The starting design is a 121-residue nanobody (VHH) that sits against a DUF982 domain-containing protein from an unclassified Rhizobium, with CDR3 supplying much of the interface.

Target sequence: MFVSSPVKIRSIAIRFDGSDRWHKAVSVTDLAELLLSRRWPRSSDDAMWRTALVACLASQRSEAKAGKARKAFIKAALRAALIVKADTRVH

Starting nanobody: QVQLVETGGGLVQPGGSLRLSCTASGFTFSNYFMHWVRQAPGKGLEWLSGISRDGSYTFYADSVKGRFTISRDNAKNTLYLQMNSLQPDDTAVYFCAKLGDFYLGDHYSYWGQGTQVTVSS

All structures and changes in binding described here are computational predictions rather than experimental observations. Residues are numbered sequentially along each chain, without an antibody numbering scheme.

In CDR3, L99 lies against target T29 and E33, F102 spans target H23, K24, D30, E33 and L34, Y103 meets target H23, and H107 hydrogen-bonds to target D30. Binder Y108 to W111 follow the target's N-terminal strand, with backbone hydrogen bonds to its F2 and S4. Binder F33 rests on target L36 and L57, while binder W47 and F59 cover the target's helical surface from W49 to A58. In CDR2, R53 hydrogen-bonds to the backbone of target L36. Each variant is made from, and compared with, the best design so far, called the incumbent.

The swap Y57→F in CDR2 leaves the ranking about the same. The tyrosine only grazes target R42 and R50, and the phenylalanine makes no lasting contact, so the hydroxyl seems to contribute little here. The starting design remains the incumbent.

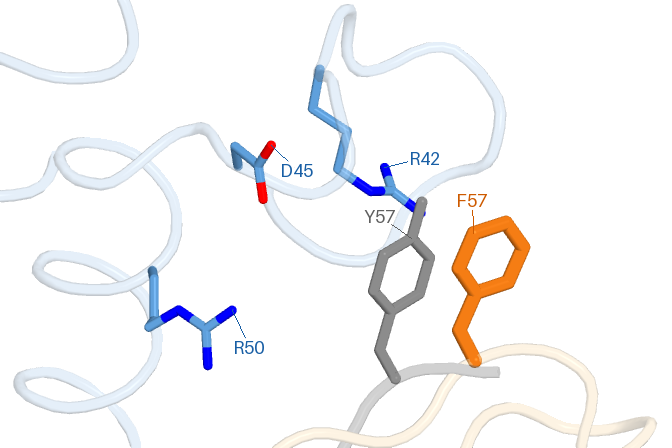
Y57→F near target R42, D45 and R50, with the old side chain in gray, the new one in orange and target residues in blue. Each close-up shows one of several predicted models, with close polar atoms joined by dashes; the text follows the consensus of the predictions, so the two can differ.

The variant with D101→S and S109→E in CDR3 ranks lower and is dropped. It removes an acid from beside target E33, but places another where serine hydrogen-bonds to target Q60 and the S4 backbone. The model cannot place this variant reliably, so neither swap can be singled out.

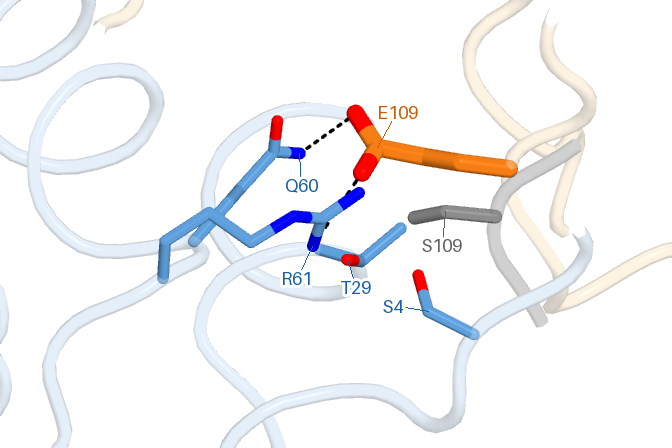
S109→E with target S4, T29, Q60 and R61.

Combining F33→V in CDR1 with S109→Y gives a far poorer predicted binder. Valine may be too short to cover target L36 and L57 as phenylalanine does, and tyrosine may crowd the space by target S4 and Q60. Both ideas are conjecture, since no dependable bound arrangement emerges.

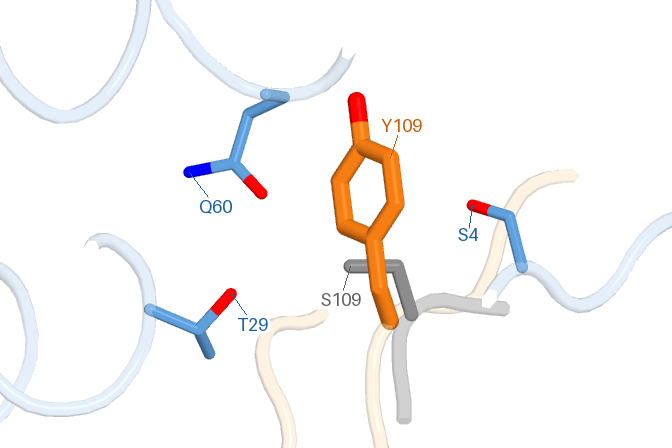
S109→Y with target S4, T29 and Q60.

With F33→W and the CDR2 swap F59→L, the design ranks higher and becomes the incumbent. Tryptophan keeps target L36 and trades L57 for W49, while leucine releases target W49 and V54 but holds R50 and L53. Binder H35 now meets target L57, binder R53 leans on target R38, and the binder's G100 backbone bonds to target E33. This rearrangement apparently outweighs hydrogen bonds lost from binder T58, S109 and W111, though the credit cannot be divided between the swaps.

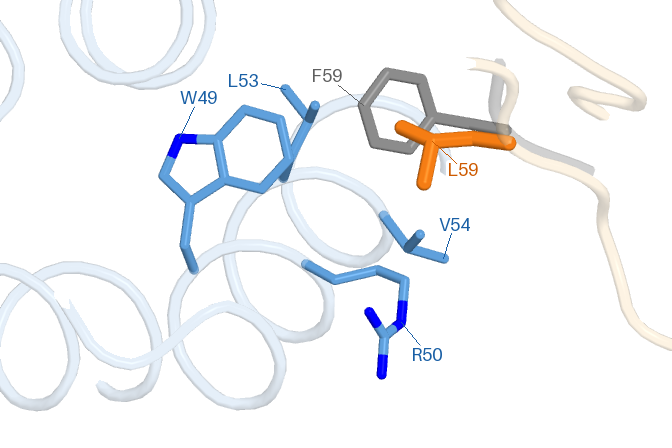
F59→L with target W49, R50, L53 and V54.

The CDR3 pair L99→V and D101→Y is computed to be strongly unfavorable. Leucine rests against target E33, whereas the shorter valine only brushes it and its neighbors, and the bond from binder G100 to that glutamate disappears. Position 101 stays marginal with either side chain. Looser seating of the loop is a plausible cause, but the swaps are not separated.

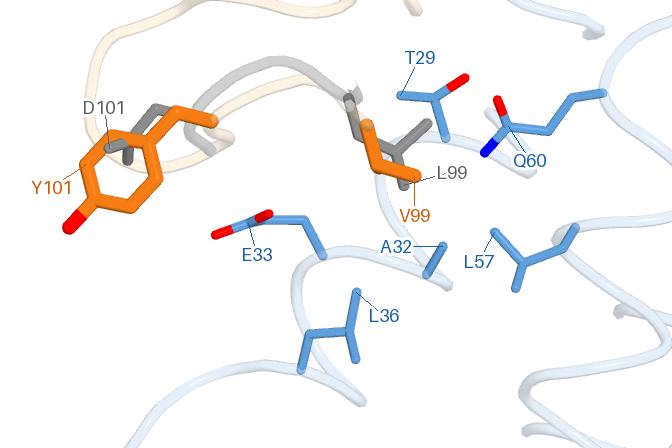
L99→V and D101→Y with target T29, A32, E33, L36, L57 and Q60.

L99→I on its own ranks lower. Isoleucine lies against target E33 just as leucine does, so the contacts do not explain the decline. Like valine, it branches close to the backbone, which may suit this loop less well.

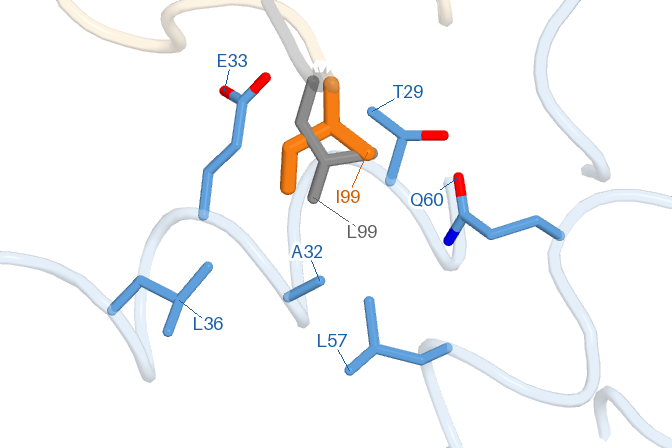
L99→I among target residues including T29, A32 and E33.

At the same position, L99→R makes the nanobody less likely to bind, by the model. Arginine keeps the contact with target E33 and adds a salt bridge to it. However, binder G100 loses its bond to that residue, and binder F102 leaves target H23 and K24. Despite gains at binder T58 and Y103, the charge pair seems not to repay the disturbance to the loop, and leucine stays.

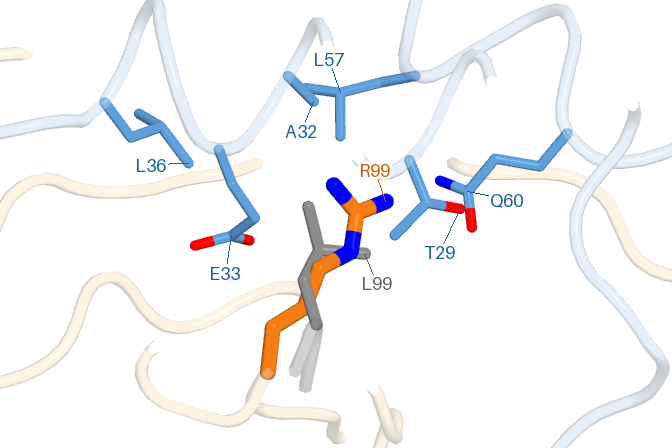
L99→R among target residues including A32, E33 and L36.

W33→L in CDR1 ranks far lower. The tryptophan bridges target L36 and W49, and with leucine the model finds no convincing way to seat the nanobody. Together with the earlier variant containing valine here, this suggests that the site needs the reach and flat surface of an aromatic ring.

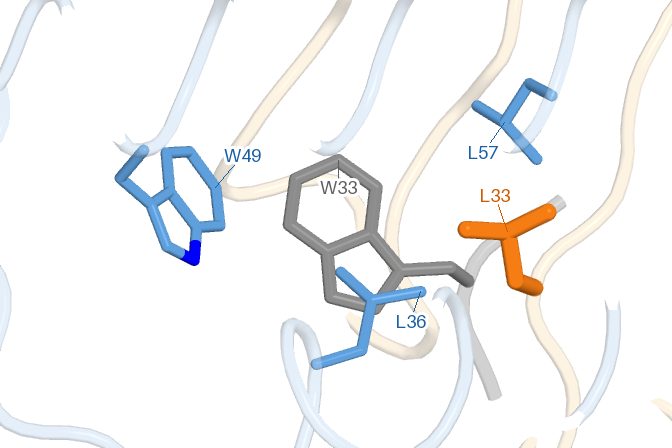
W33→L with target L36, W49 and L57.

Y108→W in CDR3 yields a better predicted binder and is carried forward. Tyrosine touches target V3, S5 and P6, while tryptophan settles on target S4. Elsewhere, binder L99 gains target A32 and binder Y103 gains target L34 and S37, although binder F102 loses its packing against target E33. The larger ring may therefore help partly by adjusting how the whole loop sits.

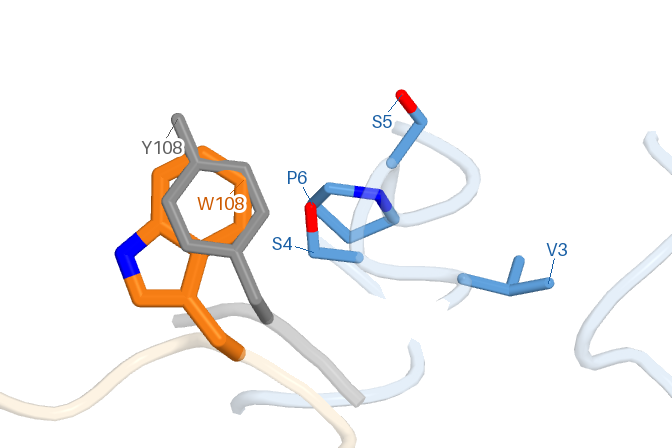
Y108→W with target V3, S4, S5 and P6.

Making R53→S and Y103→V together is computed to be highly unfavorable. In the incumbent, the arginine bonds to the target L36 backbone and lies along target R38, and the tyrosine covers target H23, L34, S37 and R39. Both replacements are shorter and could forfeit these contacts, but the variant's placement is too uncertain to tell.

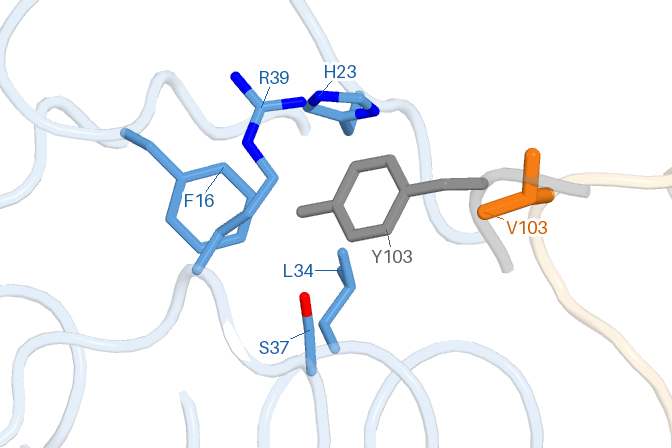
Y103→V with target F16, H23, L34, S37 and R39.

S109→M ranks higher, and this variant takes over as incumbent. The serine by now only skims target V3 and S4. With methionine, the backbone hydrogen bond to target S4 is back in place and the side chain rests against target Q60. A long, flexible, nonpolar side chain plausibly steadies the strand pairing. Glutamate and tyrosine appeared here only alongside other swaps, so they offer no clean comparison.

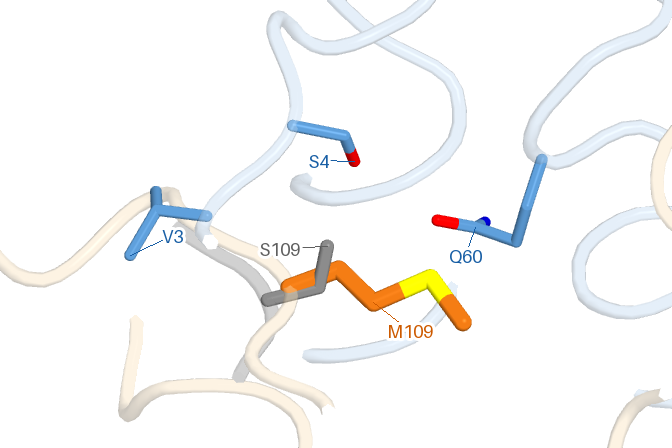
S109→M with target V3, S4 and Q60.

Next door, Y110→W is computed to be roughly neutral, and tyrosine is retained. Either ring lies on target M1 and V3. New contacts from binder L4 to target M1 and from binder Q113 to target F2 bring no evident benefit, suggesting that this end of the strand is already adequately covered.

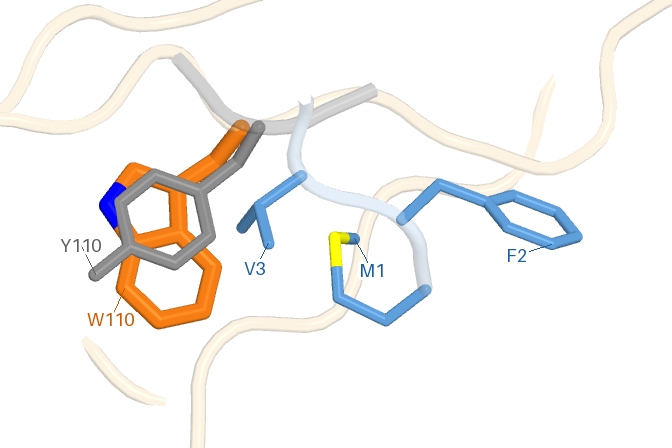
Y110→W with target M1, F2 and V3.

A variant carrying G100→R and W108→L is much less likely to bind, according to the model. Arginine preserves the backbone bond to target E33, and leucine keeps target V3 and P6 but gives up S4. Binder F102 also loses target K24, and binder Y103 loses target F16 and L34. The smaller side chain at 108, the loss of glycine's flexibility, or both could be responsible.

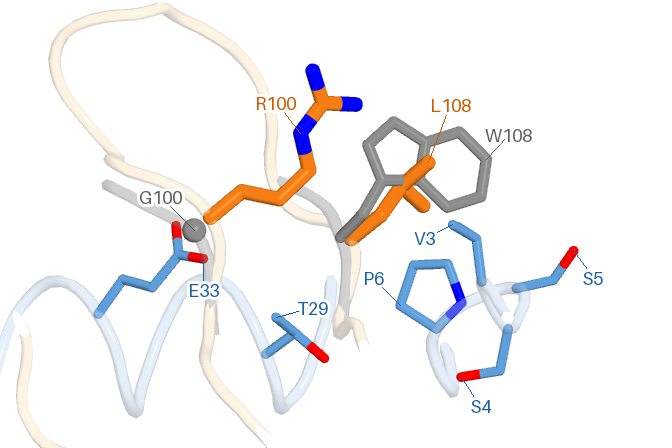
W108→L and G100→R with target V3, S4, S5, P6, T29 and E33.

H107→Y in CDR3 ranks far below the incumbent. Histidine hydrogen-bonds to target D30, whereas tyrosine makes only glancing contact with target P6, T29 and D30. Binder Y103 slips off target L34 and binder W108 off target P6, and gains at binder Y57, L99 and F102 do not compensate. The compact histidine probably positions its donor in a way the longer phenol cannot.

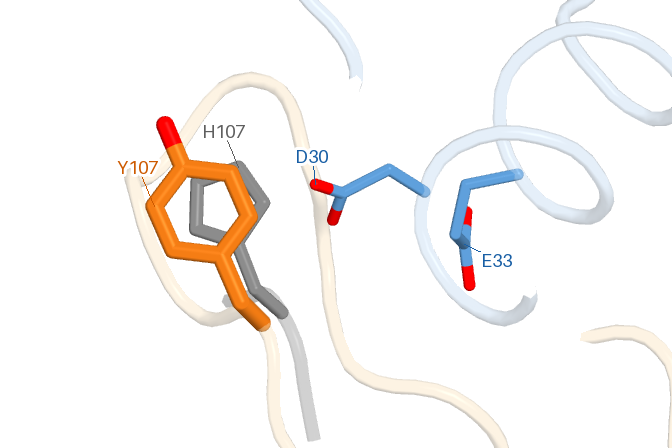
H107→Y with target D30 and E33.

W108→R produces a much poorer predicted binder. Of target V3, S4 and P6, which the tryptophan covers, arginine retains only V3. The bond from binder G100 to target E33 goes too, as do contacts from binder L59 to target V54 and binder Y103 to target F16. A flexible, charged chain seems a poor substitute for a broad ring on this uncharged patch.

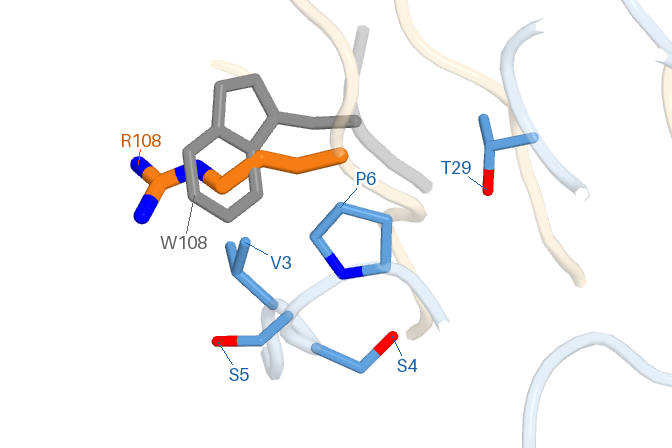
W108→R with target V3, S4, S5, P6 and T29.

The charge reversal R53→D in CDR2 ranks lower. Although the arginine sits near the like charge of target R38, it also lies against that residue and bonds to the target L36 backbone. Aspartate keeps no stable contact, probably because it is too short, so removing the apparent repulsion also removes useful interactions.

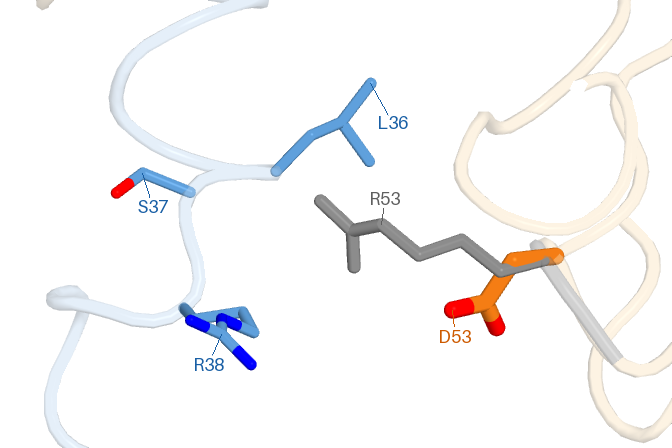
R53→D with target L36, S37 and R38.

Together, Y103→D and Y110→K are computed to be very unfavorable. Aspartate forms a salt bridge with target R39 but abandons the tyrosine's packing across target F16, H23, L34, S37 and R39. Lysine keeps target V3 and loses M1. The ion pair appears insufficient to replace the aromatic coverage, though each swap's share is unknown.

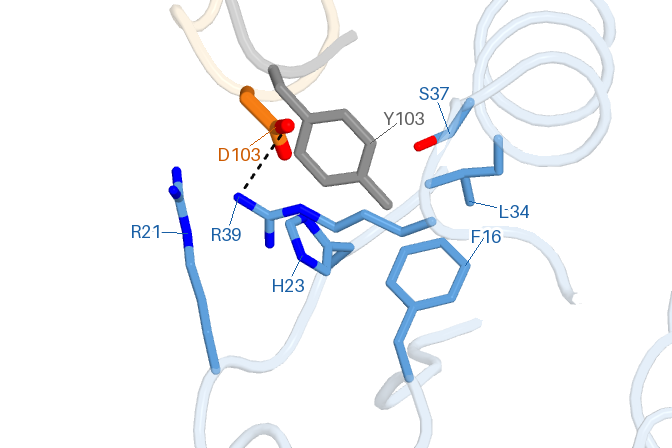
Y103→D with target F16, R21, H23, L34, S37 and R39.

Y103→A alone ranks far lower. Alanine makes no persistent contact with the patch around target F16, H23 and L34, and added contacts at binder W33 and F102 do not make up for it. This swap isolates the tyrosine side chain as a major contributor to predicted binding, consistent with the paired variants containing valine or aspartate.

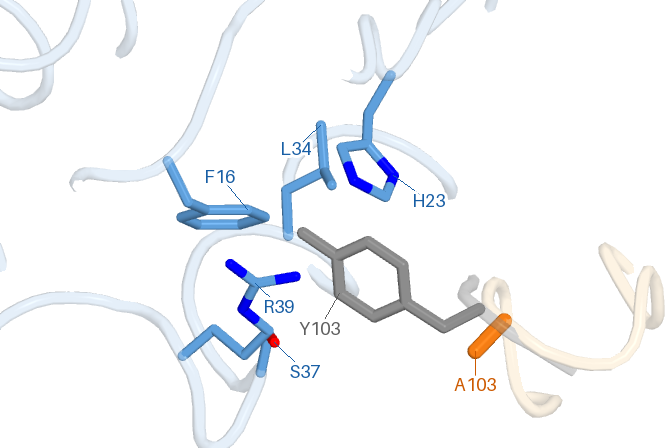
Y103→A with target F16, H23, L34, S37 and R39.

With F102→Y and D106→Y in CDR3, the nanobody is a poorer predicted binder. Y102 keeps the phenylalanine's contacts, adds packing against target E33 and hydrogen-bonds to the target K24 backbone. Y106 removes a like charge near target E33 while scarcely reaching it, and binder H107 gains a bond to that glutamate. Binder Y103, however, loses target F16, L34 and S37, which may outweigh those gains. Neither swap is kept.

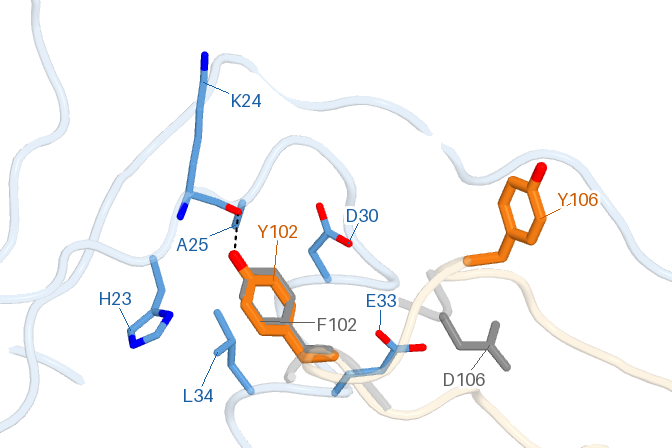
F102→Y and D106→Y with target H23, K24, A25, D30, E33 and L34.

The best design overall carries F33→W, F59→L, Y108→W and S109→M. It ranks far higher than the starting design, and its interface is predicted with confidence.

Final nanobody: QVQLVETGGGLVQPGGSLRLSCTASGFTFSNYWMHWVRQAPGKGLEWLSGISRDGSYTLYADSVKGRFTISRDNAKNTLYLQMNSLQPDDTAVYFCAKLGDFYLGDHWMYWGQGTQVTVSS

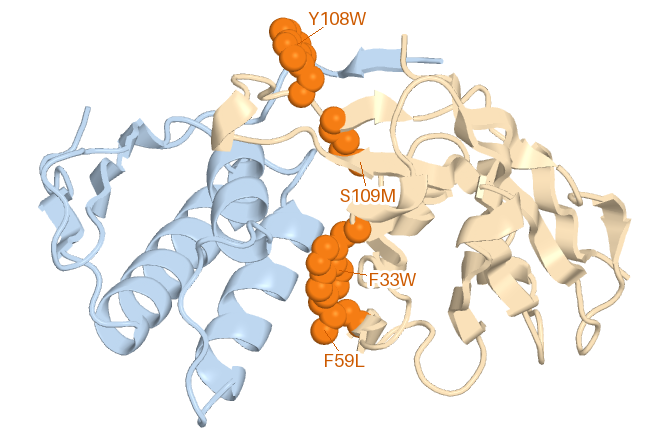
The final complex, with the target in pale blue, the binder in pale orange and side chains that differ from the start as orange spheres.

Against this target, the predictions favor a CDR3 that combines broad aromatic packing with a few well-placed hydrogen bonds. Binder F102 and Y103 cover the surface around target H23 and L34, leucine is the preferred shape at 99, and binder G100 and H107 bond to target E33 and D30, respectively. Along the target's N-terminal strand, they favor tryptophan at binder 108, methionine at 109 reaching target Q60, and either tyrosine or tryptophan at 110, with backbone pairing from 109 and 111. Outside CDR3, they favor a large aromatic at binder 33, tested as tryptophan together with leucine at 59, and an arginine at 53 that reaches the target L36 backbone.

The predictions disfavor small or aliphatic replacements for the rings at binder 33 and 103, arginine at 99 or 108, branching near the backbone at 99, and tyrosine at 107. They also caution against choosing swaps by charge alone: variants that add a salt bridge or relieve a like-charge pairing rank lower when existing packing is lost along the way.